Scientist: The target is ribonuclease III from Methanosarcinaceae: MGIDNEIMVKDNIEDIIGYPFKNKRLLEQALTTTAYSNENCCNDQSELQTIGDAVIKLVLTELAMIEKGNTTRHLITVCRINQEDKTGLAKVARDLKIEPFIKLGIGQKKQNHGNSDHVLAETLEAVAGAIYIDGGFDKTKDIMKKWFED

The starting minibinder is: DDDDDDDDEVYRALFREALDLLEKVRRAAKKRSRSGNKKFVAMMIDSLSAKVEALLARMARFARRRRRRR

Here is the predicted structure of the unmutated complex.
């Protein structure tokens, strides 16, 4: 057995994202693209992604309200970042190395779409939504703070 | 200076309202066991998205108002 197999066994998606799920099916759903779901008749990430988008916006808003005081200028900066932060989310997803765990459709695999900003950002949003459903708002905030520390 | 305190209360109230709605979505999503519940959860998610956008728009409006008062 090669070292690569042992490395893959040691890399746990829950350790990568920093949250041990109580309901593992939420995590599986969060990692499942619509293309994969259409080919395999399972639940996709889309509902979780929509919830996660809202959760992320509220977490970032709360962090901005606490970290630098309550100035109106600071809140505007957070709102603008929330509107434009898909590239930042994709970078976080790449830094975490979640791509190998994303269930992609056949066409997506051929086009290496697992490495696209779109797929990565939407999947990270779905993971945030899944953490929120499983663990609640404060837990999701704590996890996301670690994602953005670097 | 005094106006910043009043705006802070408005932002916190709007944030709390959005968070309360988000928690309702979470509860509904956790109870999903039938296709009817799935449609109900989707409707609540649409409502949440609209509320979050309204919160962000109102925060931006307050910021524009403060810049004009310089």
């Amino acid at each position: 057995m090669g070292i690569d197999n042992e490395i893959m066994v040691k890399d746990n998606i829950e350790d990568i994202i920093g949250y041990p799920f109580k309901n593992k099916r939420l995590l599986e759903q969060a990692l499942t693209t619509t293309a994969y779901s259409n080919e395999n008749c399972c639940n996709d990430q889309s509902e979780l992604q929509t919830i996660g988008d809202a959760v992320i916006k509220l977490v970032l808003t709360e962090l901005a309200m606490i970290e630098k005081g309550n100035t109106t200028r600071h809140l505007i900066t957070v709102c603008r970042i929330n509107q434009e932060d898909k590239t930042g989310l994709a970078k976080v997803a790449r830094d975490l190395k979640i791509e190998p765990f994303i269930k992609l459709g056949i066409g997506q695999k051929k086009q290496n779409h697992g490495n696209s900003d779109h797929v990565l950002a939407e999947t990270l949003e779905a993971v945030a939504g899944a953490i929120y459903i499983d663990g609640g708002f404060d837990k999701t905030k704590d996890i996301m703070k670690k994602w953005f520390e670097d | 200076d005094d106006d910043d305190d009043d705006d802070d209360e408005v932002y916190r109230a709007l944030f709390r309202e959005a968070l309360d709605l988000l928690e309702k979505v979470r509860r509904a999503a956790k109870k999903r066991s039938r296709s009817g519940n799935k449609k109900f959860v989707a409707m609540m998610i649409d409502s949440l998205s609209a509320k979050v956008e309204a919160l962000l728009a109102r925060m931006a409006r307050f910021a524009r108002r403060r810049r004009r008062r310089r």

Colleague: Every structure and binding outcome here is predicted, not measured.

Scientist: What happens in the first trial, with binder tyrosine 11 to asparagine, leucine 22 to tyrosine and valine 25 to phenylalanine?

Colleague: Modelled binding gets much weaker, with no reliable pose. In the reference, our best design so far, these first-helix residues cover target Leu75, Val55, Leu58, Tyr132, Phe137 and Ile51. Asparagine offers less nonpolar surface, and the new rings may not fit.

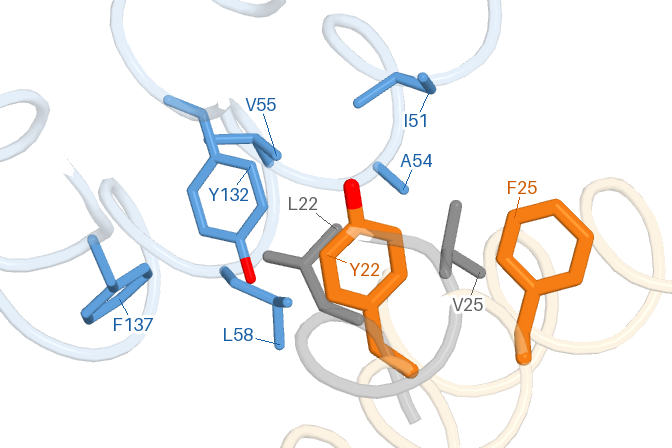
Leucine 22 to tyrosine and valine 25 to phenylalanine near target Ile51, Val55 and Tyr132, with old side chains gray, new ones orange and target residues blue. In every panel, a dashed line is a polar contact in that particular model; the text goes by what most predictions agree on, which may be fewer bonds.

Scientist: And valine 25 to proline with leucine 56 to glutamine?

Colleague: That is far inferior by the score, and placement is uncertain. Val25 rests on target Ile51, and second-helix Leu56 on target Lys57. Proline may kink the first helix.

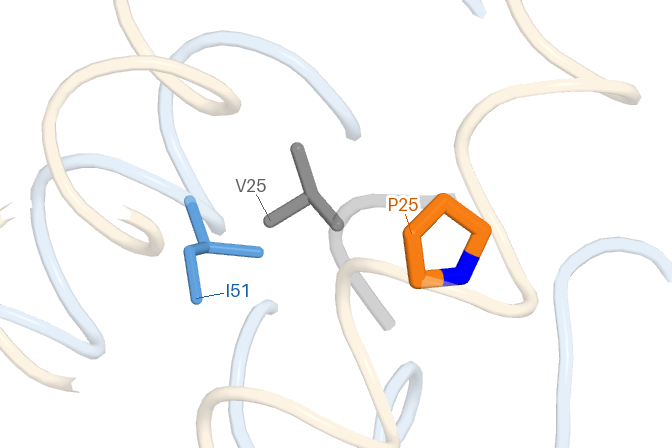
Valine 25 to proline, overlaid on the reference pose beside target Ile51.

Scientist: Suppose leucine 56 to glutamine accompanies arginine 12 to lysine?

Colleague: It is predicted to be very harmful, again without a dependable pose. Arg12 originally leans on target Met65. Lysine keeps its charge, so suspicion falls on the recurring polar glutamine.

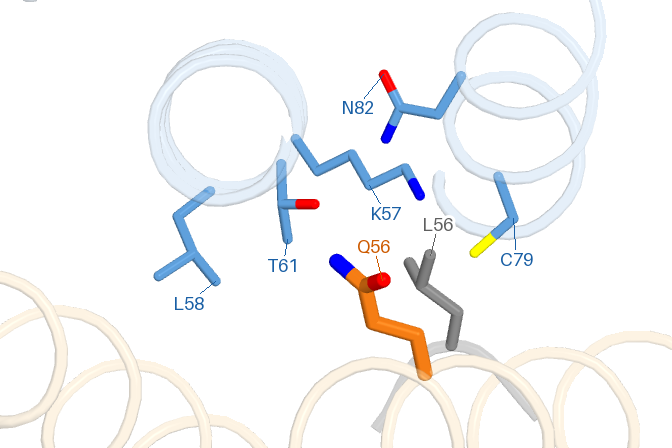
Leucine 56 to glutamine, overlaid on the reference pose near target Lys57 and Leu58.

Scientist: What about phenylalanine 15 to asparagine, alanine 18 to isoleucine and arginine 32 to phenylalanine?

Colleague: They are predicted to weaken binding greatly, leaving the pose unresolved. They remove a ring lying across target Leu58, Thr61, Glu62 and Phe137, add bulk by Leu58, and forfeit a salt bridge to target Glu47. Any could matter.

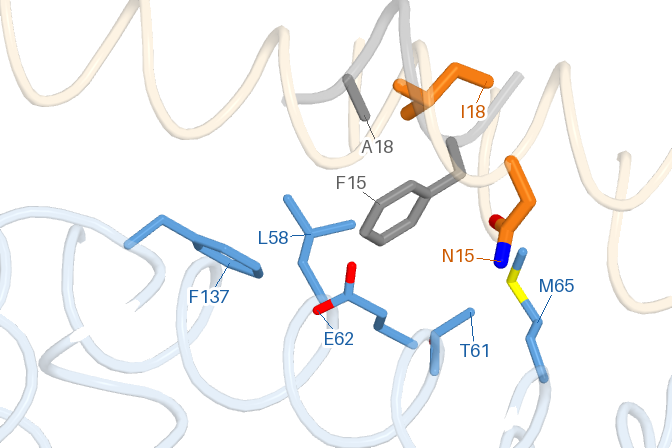
Phenylalanine 15 to asparagine and alanine 18 to isoleucine, overlaid on the reference pose near target Leu58 and Phe137.

Scientist: Leucine 19 to histidine with glutamate 23 to alanine?

Colleague: The modelled interaction gets far weaker, with no trustworthy arrangement. Histidine is more polar than the leucine touching target Phe137, and alanine cannot make Glu23's side-chain hydrogen bond to target Tyr132.

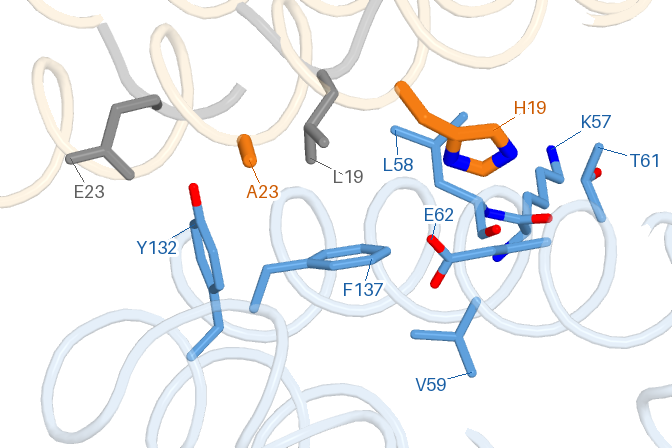
Leucine 19 to histidine and glutamate 23 to alanine, overlaid on the reference pose near target Tyr132 and Phe137.

Scientist: How do aspartate 5 to glutamate, arginine 32 to leucine and alanine 63 to isoleucine fare?

Colleague: They are far inferior by the score, with no settled pose. Asp5 has no lasting contact, Arg32 pairs with target Glu47, and Ala63 grazes target Ile76. Crowding by isoleucine is one possibility.

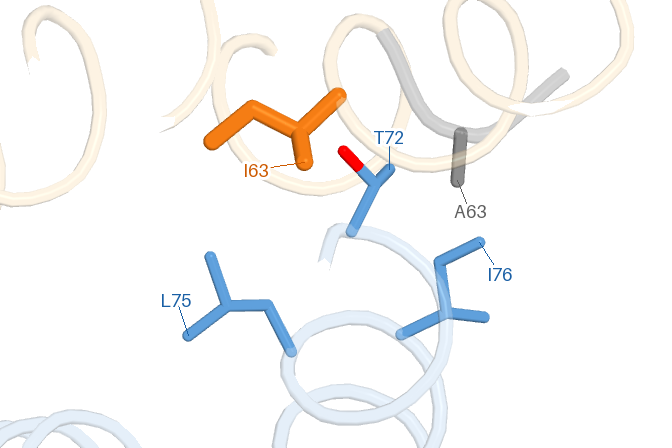
Alanine 63 to isoleucine, overlaid on the reference pose near target Leu75 and Ile76.

Scientist: And phenylalanine 15 to glutamate with phenylalanine 62 to arginine?

Colleague: Predicted binding weakens sharply, and placement is unreliable. Binder Phe62 has no steady partner, whereas replacing Phe15 would put negative charge beside target Glu62 and nonpolar Leu58, a likelier cause.

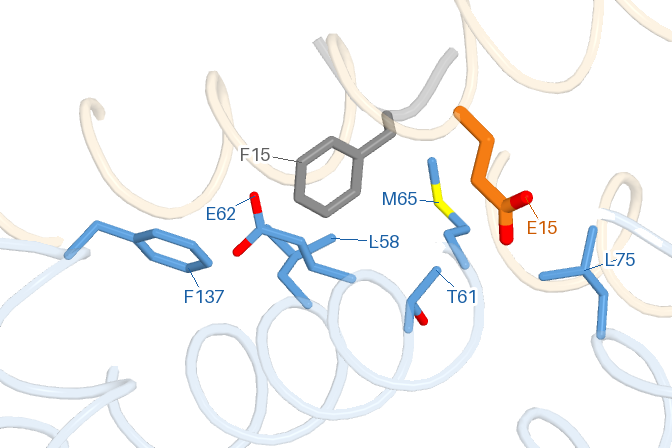
Phenylalanine 15 to glutamate, overlaid on the reference pose near target Leu58 and Glu62.

Scientist: What of alanine 18 to phenylalanine with glutamate 53 to lysine?

Colleague: The pair is predicted to be very harmful, yielding no credible pose. Glu53 makes no stable contact, but Ala18 sits against target Leu58. As with isoleucine, room may be lacking.

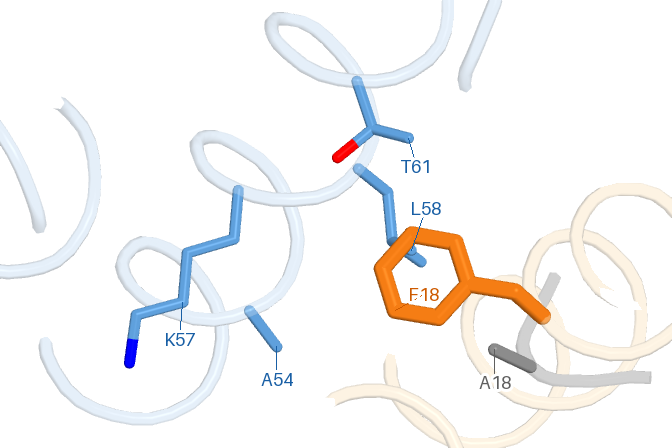
Alanine 18 to phenylalanine, overlaid on the reference pose near target Ala54 and Leu58.

Scientist: Valine 25 to alanine with arginine 68 to alanine?

Colleague: The modelled interaction gets weaker. Position 68 has no steady contact either way, but Ala25 no longer reaches target Ile51, which probably hurts. Binder Arg12 also leaves target Met65.

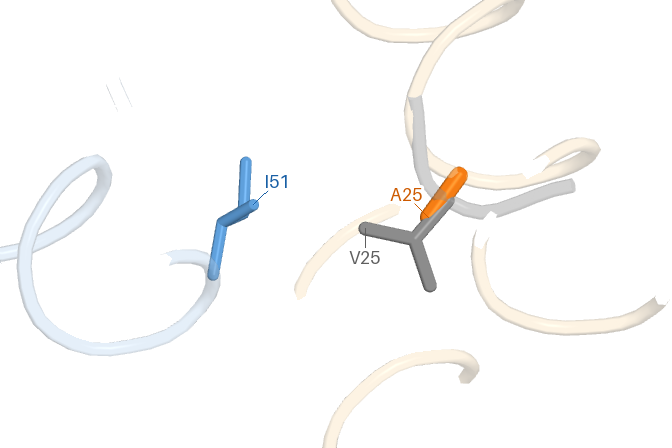
Valine 25 to alanine beside target Ile51.

Scientist: What about lysine 30 to glutamine and aspartate 46 to arginine?

Colleague: They are predicted to strengthen binding, and this becomes the reference. Lys30 rests against target Ile133, whereas glutamine's amide hydrogen-bonds to its backbone. That plausibly helps, though position 46, lacking steady contacts, could contribute through charge.

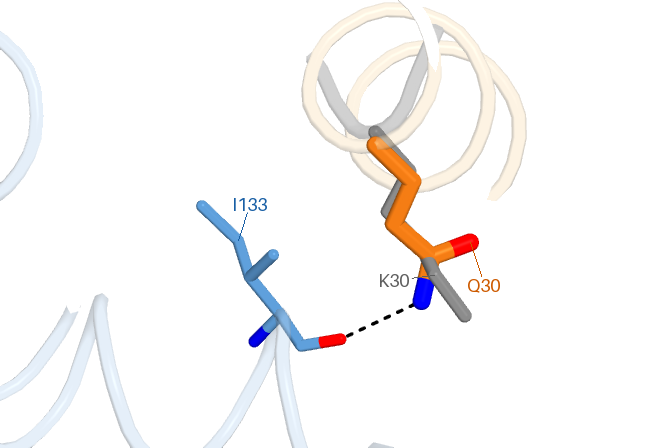
Lysine 30 to glutamine beside target Ile133.

Scientist: From there, leucine 56 to valine and arginine 64 to methionine?

Colleague: This is superior by the score, so both carry forward. Val56 keeps target Lys57 and adds Leu58, while the previously unengaged position 64 now meets target Leu75, a good nonpolar match. The pose shifts, letting binder Tyr11 hydrogen-bond and Arg12 form a salt bridge to target Glu62, so credit is hard to divide.

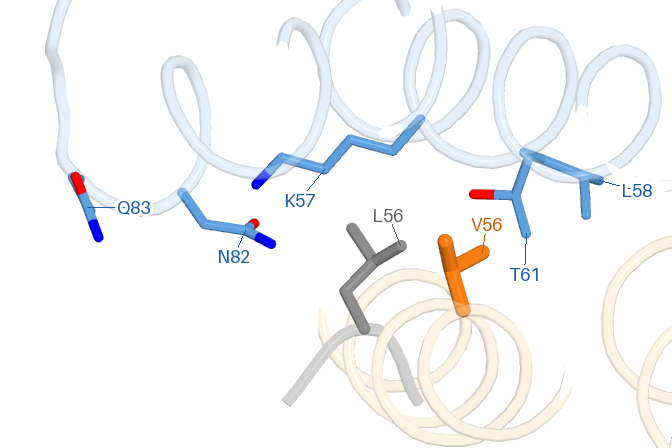
Leucine 56 to valine near target Lys57 and Leu58.

Scientist: And glutamate 23 to isoleucine with serine 49 to alanine?

Colleague: Modelled binding becomes much weaker, without a convincing pose. Ser49 only brushes target Thr50, Ile51 and Ala54. Isoleucine cannot replace glutamate's side-chain hydrogen bond to target Tyr132, which may matter more.

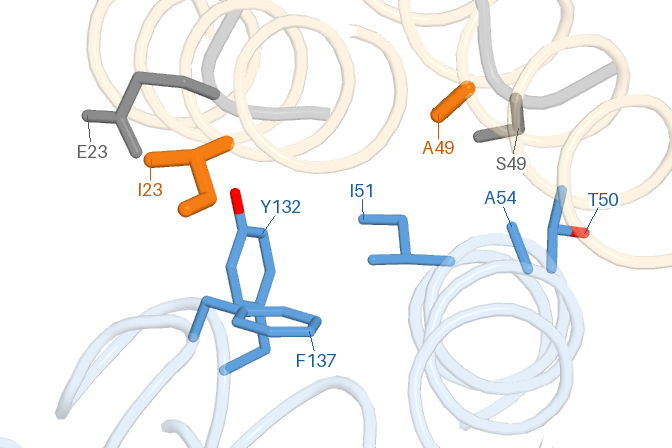
Glutamate 23 to isoleucine and serine 49 to alanine, overlaid on the reference pose near target Tyr132 and Thr50.

Scientist: Glutamate 23 to lysine, methionine 59 to tyrosine and arginine 66 to methionine?

Colleague: These are predicted to be very harmful. Lys23 keeps only the backbone bond to target Tyr132. Position 59 trades target Leu58 for Thr61 and Met65, and position 66 loses Met65. Binder Tyr11 and Arg12 also lose their bonds to target Glu62.

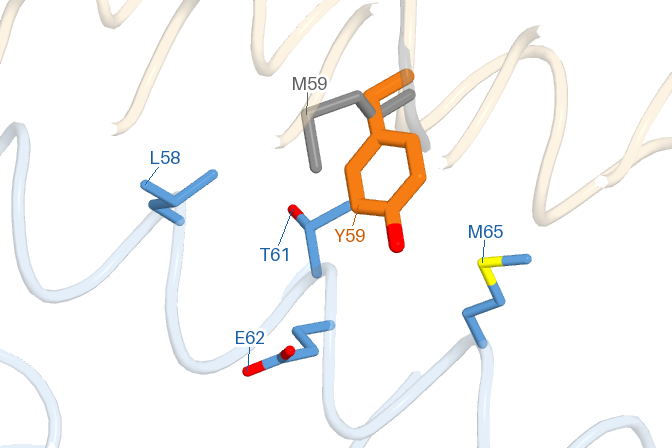
Methionine 59 to tyrosine near target Leu58, Thr61 and Met65.

Scientist: What about arginine 12 to glycine, arginine 32 to leucine and glutamate 53 to valine?

Colleague: Together they are predicted to be harmless, but the reference stays. Salt bridges to target Glu62, Glu47 and Lys57 disappear, as does binder Glu23's side-chain bond to target Tyr132. Val53 lies against target Ala54 and Lys57, and may compensate by removing repulsion from target Asp53.

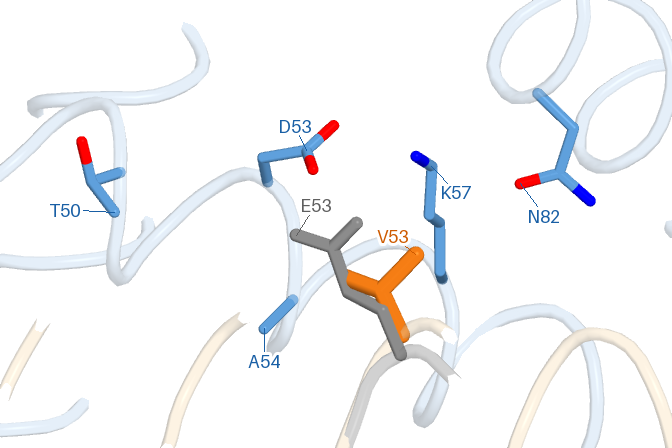
Glutamate 53 to valine near target Asp53, Ala54 and Lys57.

Scientist: Leucine 22 to tryptophan, glutamine 30 to leucine and arginine 67 to leucine?

Colleague: They are far inferior by the score. Trp22 adds target Ile51 and Ala54 to leucine's Val55 and Tyr132, but the new leucines give up hydrogen bonds to target Thr72 and the Ile133 backbone. Extra nonpolar contact apparently cannot compensate, or tryptophan is too bulky.

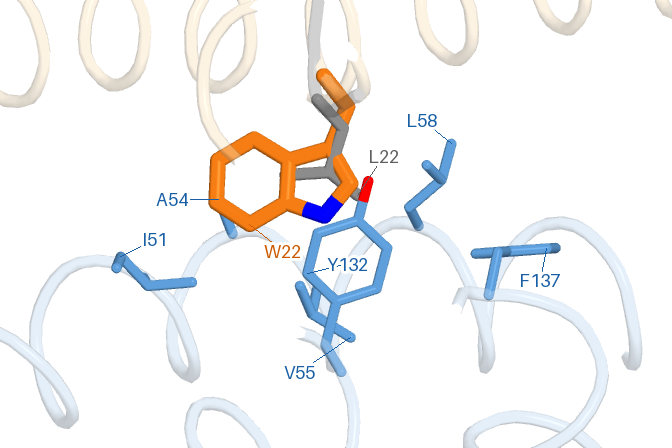
Leucine 22 to tryptophan near target Ile51, Val55 and Tyr132.

Scientist: And aspartate 8 to leucine, glutamate 53 to valine and alanine 60 to isoleucine?

Colleague: The modelled interaction gets stronger, giving a new reference. Ala60 only grazes target Thr61, whereas the larger Ile60 reaches target Val78 and Asn82. Val53 again sheds the repulsion from target Asp53, and Leu8 skims target Met65 and Ile66. The gain may be shared.

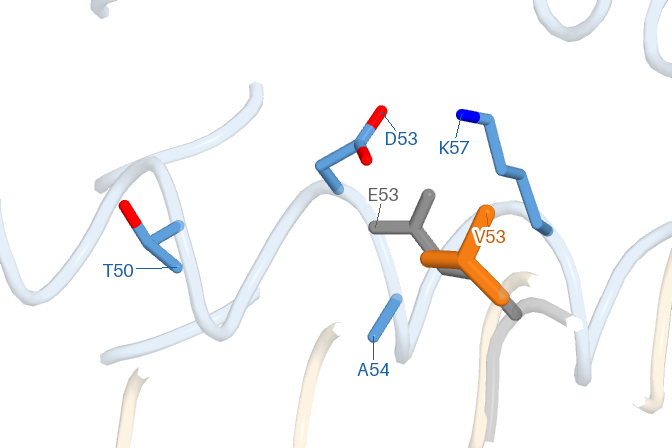
Glutamate 53 to valine beside target Asp53 and Lys57.

Scientist: Aspartate 20 to arginine, alanine 42 to arginine and arginine 70 to glutamine?

Colleague: Predicted binding is about unchanged, so the reference stands. Positions 20 and 70 remain unengaged, and Arg42, like alanine, merely brushes target Glu47. Binder Tyr11 loses its bond to the target Glu62 backbone without evident cost.

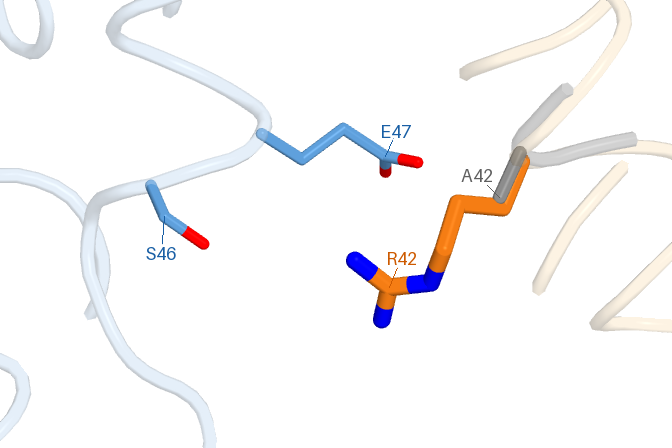
Alanine 42 to arginine near target Ser46 and Glu47.

Scientist: What about glutamate 23 to aspartate, alanine 42 to arginine and serine 49 to lysine?

Colleague: They are predicted to weaken binding greatly. The shorter Asp23 keeps only the backbone bond to target Tyr132, and Arg42 still grazes target Glu47. Lys49 presses on target Thr50, perhaps dislodging binder Ile45, which loses target Glu47 and Ile51. Binder Tyr11 also loses a hydrogen bond to target Glu62.

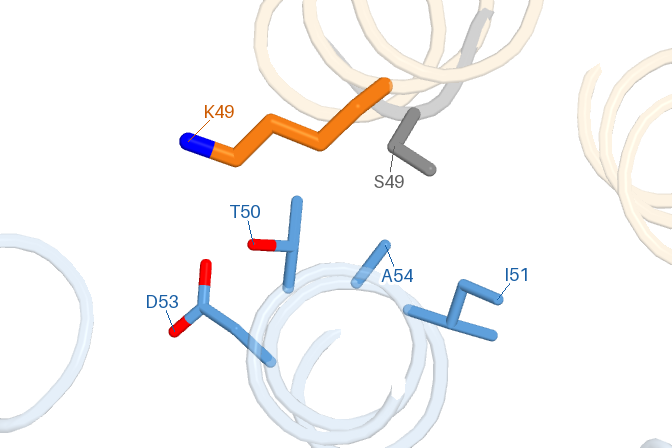
Serine 49 to lysine near target Thr50 and Ile51.

Scientist: Which design is best overall?

Colleague: The one carrying Leu8, Gln30, Arg46, Val53, Val56, Ile60 and Met64, far superior to the start by the score and confidently placed: DDDDDDDLEVYRALFREALDLLEKVRRAAQKRSRSGNKKFVAMMIRSLSAKVVALVARMIRFAMRRRRRR

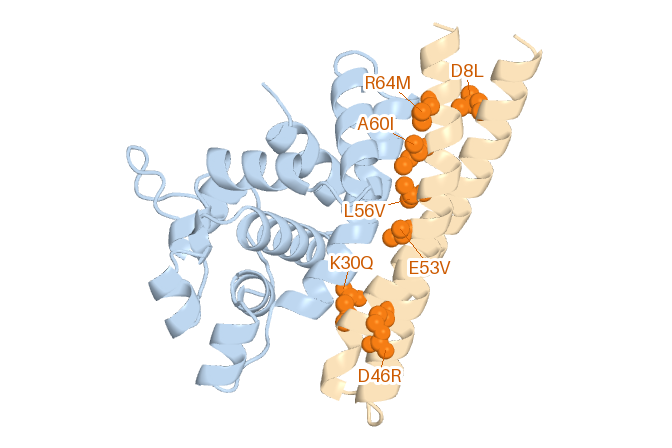
The final complex, with target pale blue, binder pale orange and side chains differing from the start as orange spheres.

Scientist: So what does this target want?

Colleague: The predictions favor a nonpolar first-helix face: Phe15, a small Ala18 and Leu19 over target Leu58 and Phe137, with Leu22 on target Val55 and Val25 on target Ile51. The second helix adds aliphatic side chains, with Val53, Val56 and Met59 along target Ala54 to Thr61, Ile60 on target Val78, and Met64 on target Leu75.

Hydrogen bonds frame this core: binder Tyr11 to target Glu62, Glu23 and Arg26 to target Tyr132, Gln30 to the target Ile133 backbone, and Arg67 to target Thr72. The salt bridges from binder Arg12 and Arg32 look more negotiable.

The predictions discourage polar replacements at binder positions 15, 19 and 56, extra bulk at 18 and 22, and replacing Glu23 or Val25. Because substitutions always come in groups, each of these preferences is an inference.